# Minibinder substitutions against an archaeal SWIM-type domain

The target was a SWIM-type domain-containing protein from Archaea.

Target sequence: MVESTQKLDEVVELIKLKQKLDAKELESYRKIFGERLDKAIESVKKKRVKKYVFKPSGIVRWIVVGKHKEHIILPEIRFCTCEDSFRQMLDGKRPLCYHLIAQKIAEAIGKYEVIEEKDEMYRFLSIDW

Starting binder: MLIEEFEKVMEEINKAFQKILKEIERSGDGNKEAKEILIKLKQKVISALADAFFEIEIKEKKQ

Backbone model:
Amino acid sequence: MVESTQKLDEVVELIKLKQKLDAKELESYRKIFGERLDKAIESVKKKRVKKYVFKPSGIVRWIVVGKHKEHIILPEIRFCTCEDSFRQMLDGKRPLCYHLIAQKIAEAIGKYEVIEEKDEMYRFLSIDW
Amino acid sequence: MLIEEFEKVMEEINKAFQKILKEIERSGDGNKEAKEILIKLKQKVISALADAFFEIEIKEKKQ
Repeated sequence: MVESTQKLDEVVELIKLKQKLDAKELESYRKIFGERLDKAIESVKKKRVKKYVFKPSGIVRWIVVGKHKEHIILPEIRFCTCEDSFRQMLDGKRPLCYHLIAQKIAEAIGKYEVIEEKDEMYRFLSIDW
Repeated sequence: MLIEEFEKVMEEINKAFQKILKEIERSGDGNKEAKEILIKLKQKVISALADAFFEIEIKEKKQ
């Protein structure tokens, strides 16, 4: 539990410092995170991570565009609305899907789309979230 | 903190779904299909909770 969080923080800090992973680093962390790491890096490269800033509240919602729908991320509690995360929770695990990894990387290197919206628009946007 | 309360409520909802799944698994067959139905139902419940959380969060910031 805590060990995977530590490893996530490590790889994110390394990417923040170097802007990418070299081949040995990628292979090493892939042993921990599997394909999720590759998918997360690809998602960031393709600008699939969005930061919604709602006004006037200042409330933030992170969104990661997936294959079929967009997913809400609450990074403070490691929460994602994707099916993989809900499956992991049902299995008694603390979830770590590629969307959560992607959000962490995107935020660390400043590579995400910023979208400003009115507070009252949340209820319409969240229909598709 | 408000987000911590959301996390606690989400955890309790997950526990309820785990209990339902356990009872379905004890009752019979089709466990994979039942699990898939529960996952989708849980997504709907948690999405509604997330919407409520946003609305409550707005009220907390309007002080």

All structures were predicted, and every binding outcome was computed from them rather than measured.

## Helix 2 near target Y122 and R87

The first candidate, F54→W, replaced a phenylalanine in binder helix 2 that lay against target F54, I59 and Y122. Predicted binding was about unchanged. Tryptophan kept those contacts and reached target D119, but two hydrogen bonds were lost elsewhere, possibly offsetting the added surface.

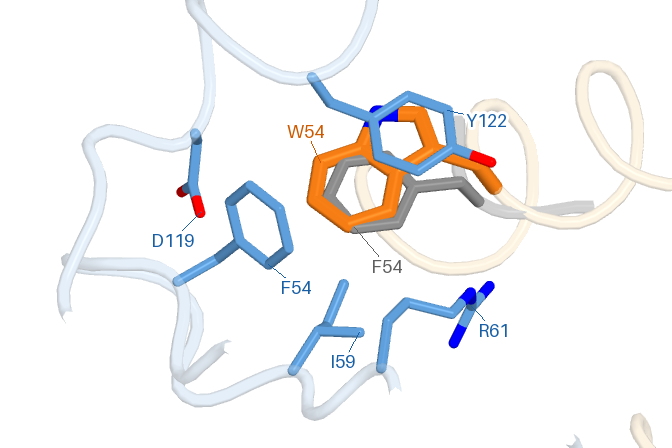
F54→W beside target F54, I59 and Y122, with the old side chain gray, the new one orange and target residues blue. Only one of the repeated predictions is pictured each time, with dashes for its possible hydrogen bonds; some don't hold up in repeat predictions, and the text doesn't count them.

Earlier in helix 2, E36→S removed a glutamate that paired with target R87 but sat near the like-charged E83. According to the model, this had little effect on binding. Serine made no stable contact, so the lost attraction and repulsion may have cancelled.

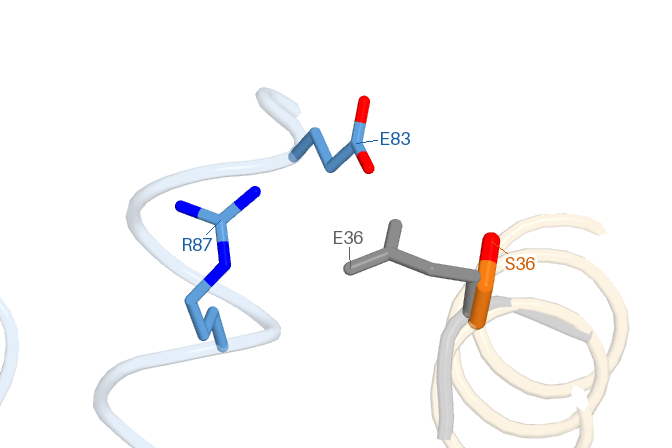
E36→S near target E83 and R87.

F54→D put a carboxylate in place of the ring contacting target F54, I59 and Y122. Binding was expected to weaken greatly, and the complex could not be modelled with confidence. A short acid probably suited neither the hydrophobic patch nor the nearby target D119.

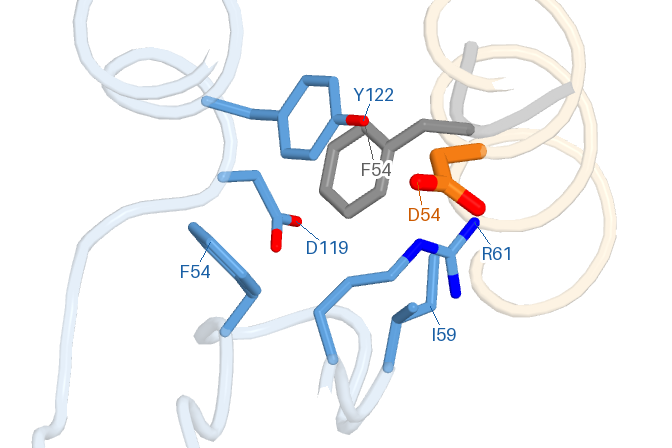
F54→D laid onto the earlier design's pose, with target F54, I59, D119 and Y122.

E36→L exchanged the glutamate between target E83 and R87 for a hydrophobic residue. This candidate matched the running best in predicted binding. Leucine only grazed E83, again suggesting that the salt bridge was dispensable.

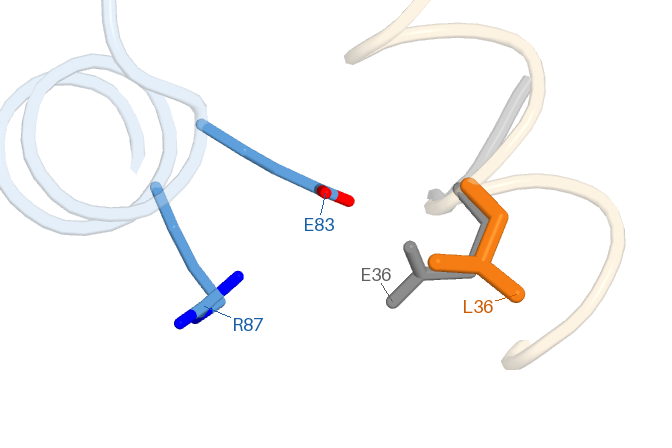
E36→L near target E83 and R87.

## Around target F86, M89 and L90

Q43→M replaced a helix 2 glutamine that touched target F86 and hydrogen-bonded to the backbone of T81. With methionine, predicted affinity rose, and the candidate became the running best. M43 lay against target E83 and F86, while binder K42 gained a hydrogen bond to the F86 backbone. A flexible nonpolar chain may have suited this aromatic surface better than an amide.

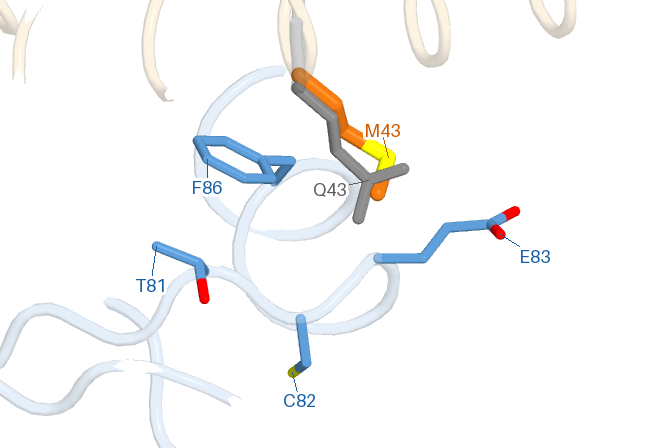
Q43→M with target T81, E83 and F86.

E36→R reversed the charge facing target E83 and R87. Computed binding stayed about level. Arginine found no lasting partner, consistent with position 36 contributing little.

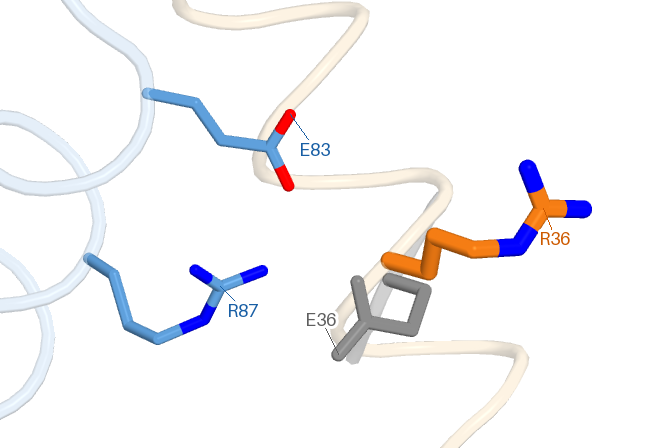
E36→R near target E83 and R87.

K42→R enlarged the helix 2 lysine that rested on target F86 and bonded to its backbone. The model indicated diminished binding. Arginine still touched F86 but lost the hydrogen bond, and the links from binder N14 to target M89 and binder K35 to target D91 loosened or disappeared. The bulkier group may have disturbed the local fit.

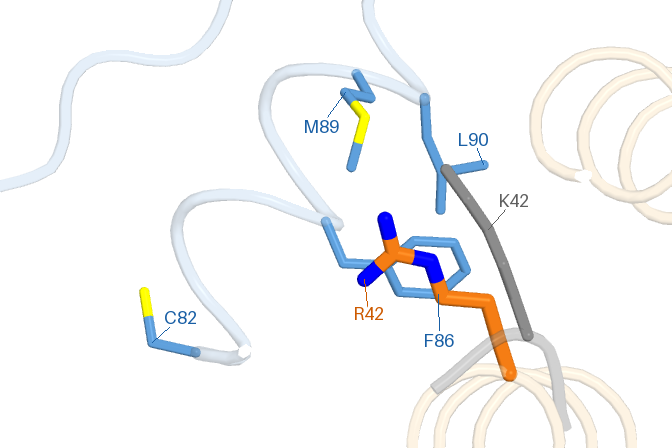
K42→R with target F86, M89 and L90.

In helix 1, N14→S shortened an asparagine that contacted target M89 and hydrogen-bonded to its backbone. Binding was expected to weaken. Serine scarcely reached M89 and was probably too short to preserve that bond.

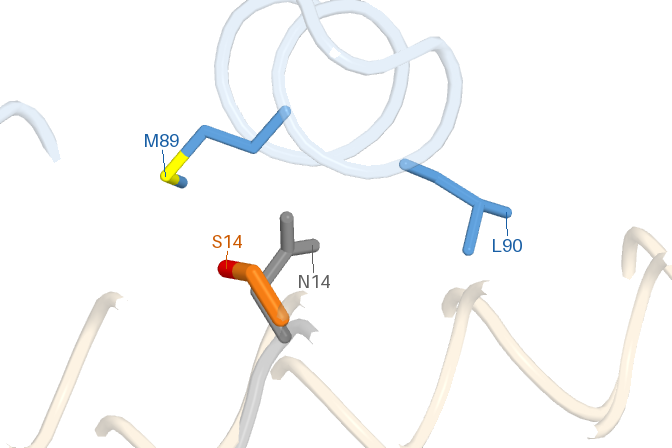
N14→S with target M89 and L90.

K35→R altered a helix 2 lysine that lay on target L90 and formed a salt bridge with D91. It was predicted to perform on a par with the running best. Arginine retained both interactions, though near the like-charged target R87, so either basic residue appeared adequate.

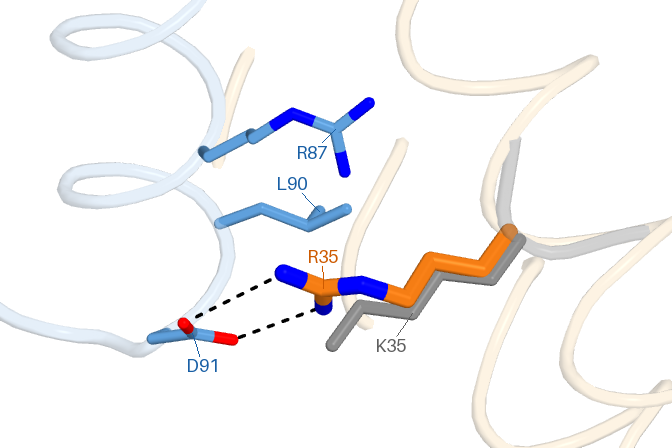
K35→R with target R87, L90 and D91.

## Facing the target's strands

F54→Y added a hydroxyl to the binder ring seated against target F54, I59 and Y122. Predicted affinity fell. Tyrosine kept that packing and gained a hydrogen bond to target D119, so the contacts did not explain the decline.

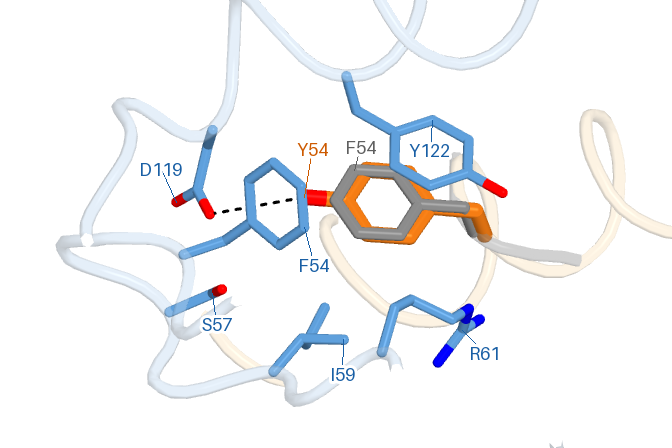
F54→Y with target F54, I59, D119 and Y122.

A50→L enlarged a helix 2 alanine that only brushed target Y122. Modelled binding improved, and the substitution joined M43 in the running best. Leucine packed against target F79, and binder F54 gained contact with target D119. The larger side chain likely filled hydrophobic space that alanine had left open.

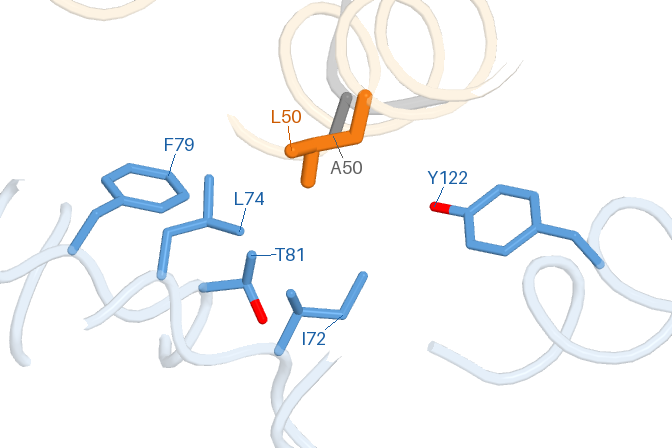
A50→L with target I72, L74, F79 and Y122.

E57→Q neutralized a helix 2 glutamate that touched target I59 and paired with R61. The model suggested no appreciable change in binding. Glutamine kept the I59 contact and hydrogen-bonded to R61, so the charge seemed unnecessary.

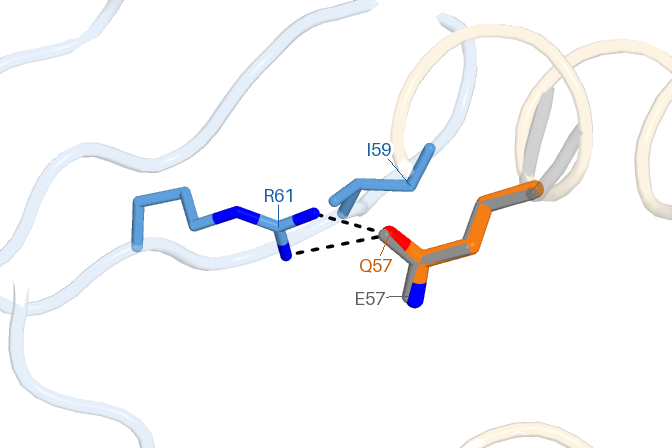
E57→Q with target I59 and R61.

E57→D shortened the same partner of target I59 and R61. Expected binding again held steady. Aspartate still touched I59 but no longer paired with R61, implying that this pairing added little.

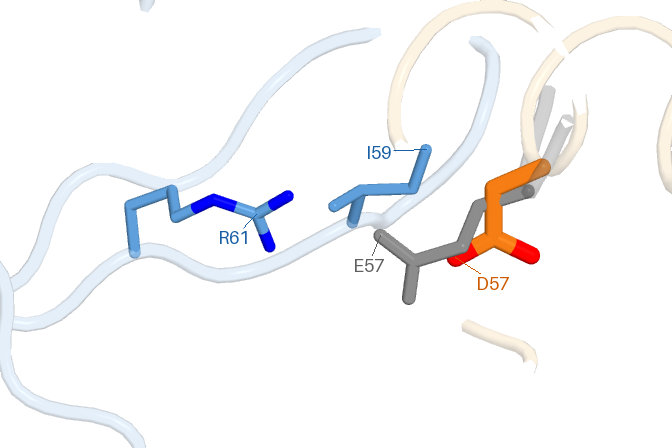
E57→D with target I59 and R61.

F54→R replaced the binder ring, now contacting target F54, I59, D119 and Y122, with a long basic chain. The candidate roughly equalled the running best in predicted binding and was not retained. Arginine lay along Y122 and hydrogen-bonded to the D119 backbone, while binder L50 reached target I72. These contacts may have compensated for the lost aromatic packing.

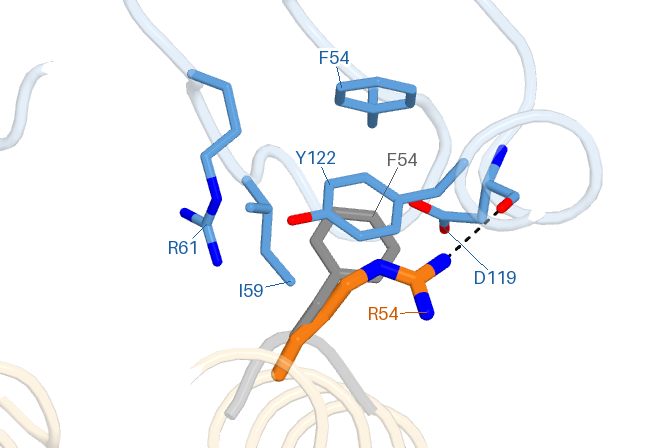
F54→R with target F54, I59, D119 and Y122.

## Helix 2 along target F86 and S57

I39→D introduced an acid where a helix 2 isoleucine had packed against target R87 and L90. Predicted affinity dropped sharply. Aspartate made only marginal contact with target F86 and L90, and binder E36 lost its salt bridge to target R87. Trading nonpolar packing for a charge beside hydrophobic residues was the likely cause.

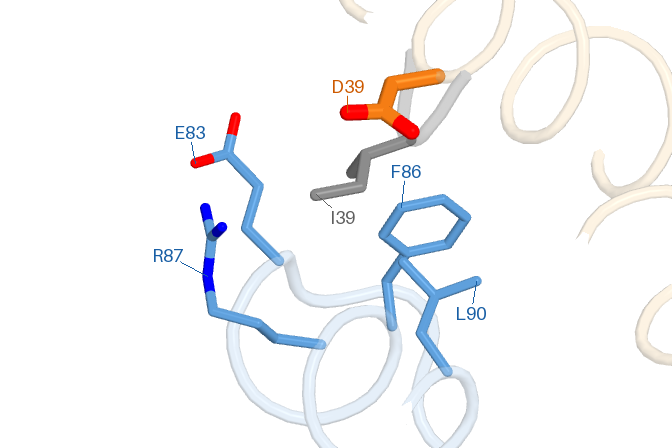
I39→D with target E83, F86, R87 and L90.

K42→S trimmed the lysine that, in the running best, only rested against target F86. Computed binding improved, and S42 was carried forward with M43 and L50. Serine hardly touched F86, but binder F6 regained contact with target F79. Given the decline with arginine, less bulk here may have let the helices settle more closely.

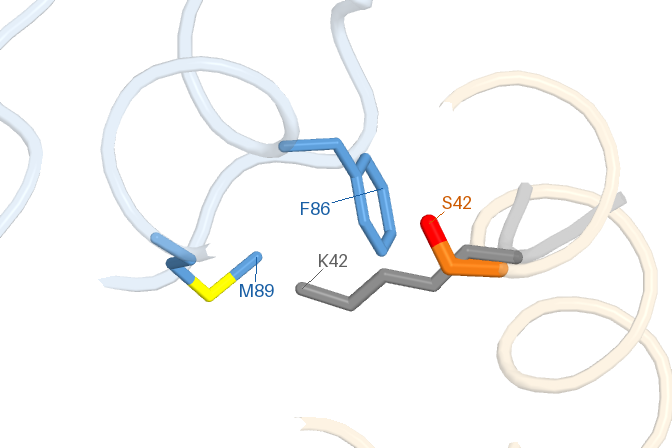
K42→S with target F86 and M89.

M43→L substituted a branched chain for the methionine lying on target E83 and F86. The model indicated much weaker binding. Leucine touched the same residues, so its own contacts did not explain the loss. However, binder F6 left target F79 and binder Q18 lost its hydrogen bond to target L90, suggesting that branching shifted the fit.

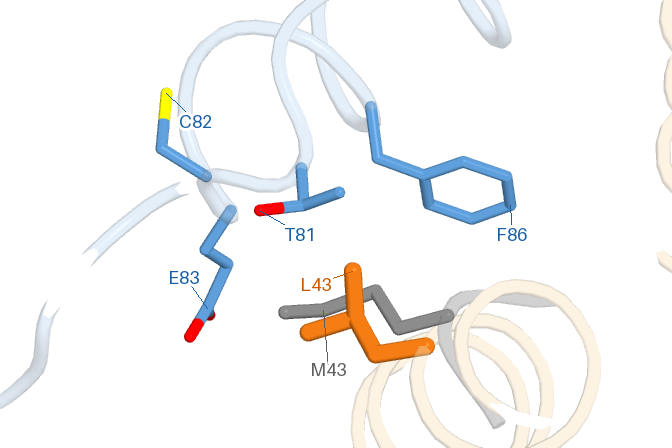
M43→L with target T81, E83 and F86.

Near the end of helix 2, K61→Y replaced a lysine touching target S57 and I59. Binding was expected to remain about the same. Tyrosine packed on target P56 and S57 and hydrogen-bonded to the P56 backbone, apparently an even exchange for the I59 contact.

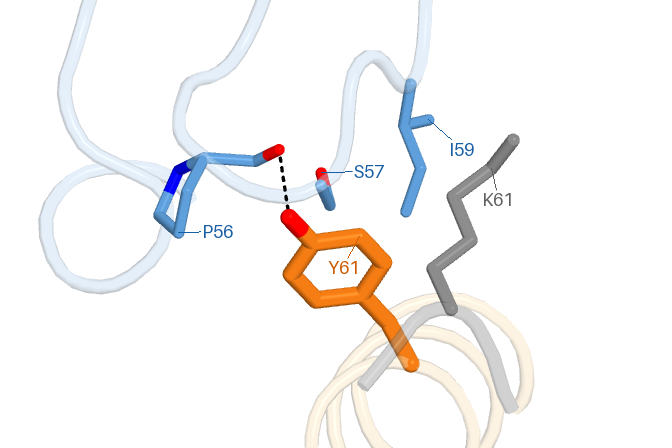
K61→Y with target P56, S57 and I59.

## The complex and the target's preferences

The best design overall combined Q43→M, A50→L and K42→S. Its interface was modelled with confidence, and its predicted binding was far better than that of the starting binder.

Final binder: MLIEEFEKVMEEINKAFQKILKEIERSGDGNKEAKEILIKLSMKVISALLDAFFEIEIKEKKQ

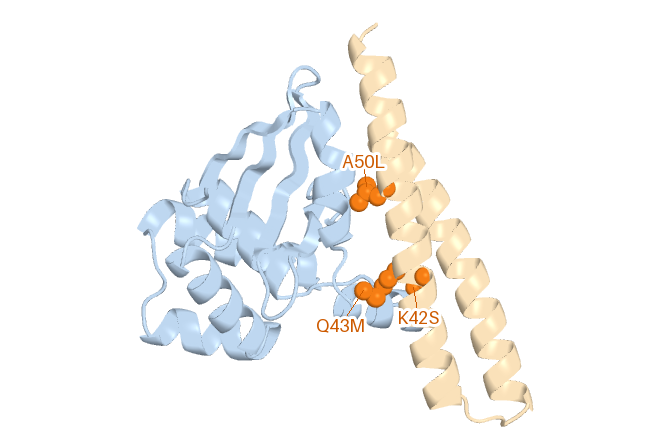
The final complex, with the target pale blue, the binder pale orange and side chains differing from the start as orange spheres.

The predictions favored nonpolar coverage of the target surface around F79, F86 and L90. On the binder, this meant isoleucine at 39, flexible methionine rather than glutamine or leucine at 43, and leucine rather than alanine at 50. Position 42 did best with a small serine, and position 14 with an asparagine able to reach the target M89 backbone. Position 54 accepted phenylalanine, tryptophan or arginine against target Y122. Binder I3, F6, M10, Q18 and I46 also contacted the target but were not varied.

The tested substitutions at binder positions 35, 36, 57 and 61 made little predicted difference, even when they removed a salt bridge. The predictions argued most strongly against aspartate at 39 or 54 and leucine at 43, and also disfavored arginine at 42, serine at 14 and tyrosine at 54.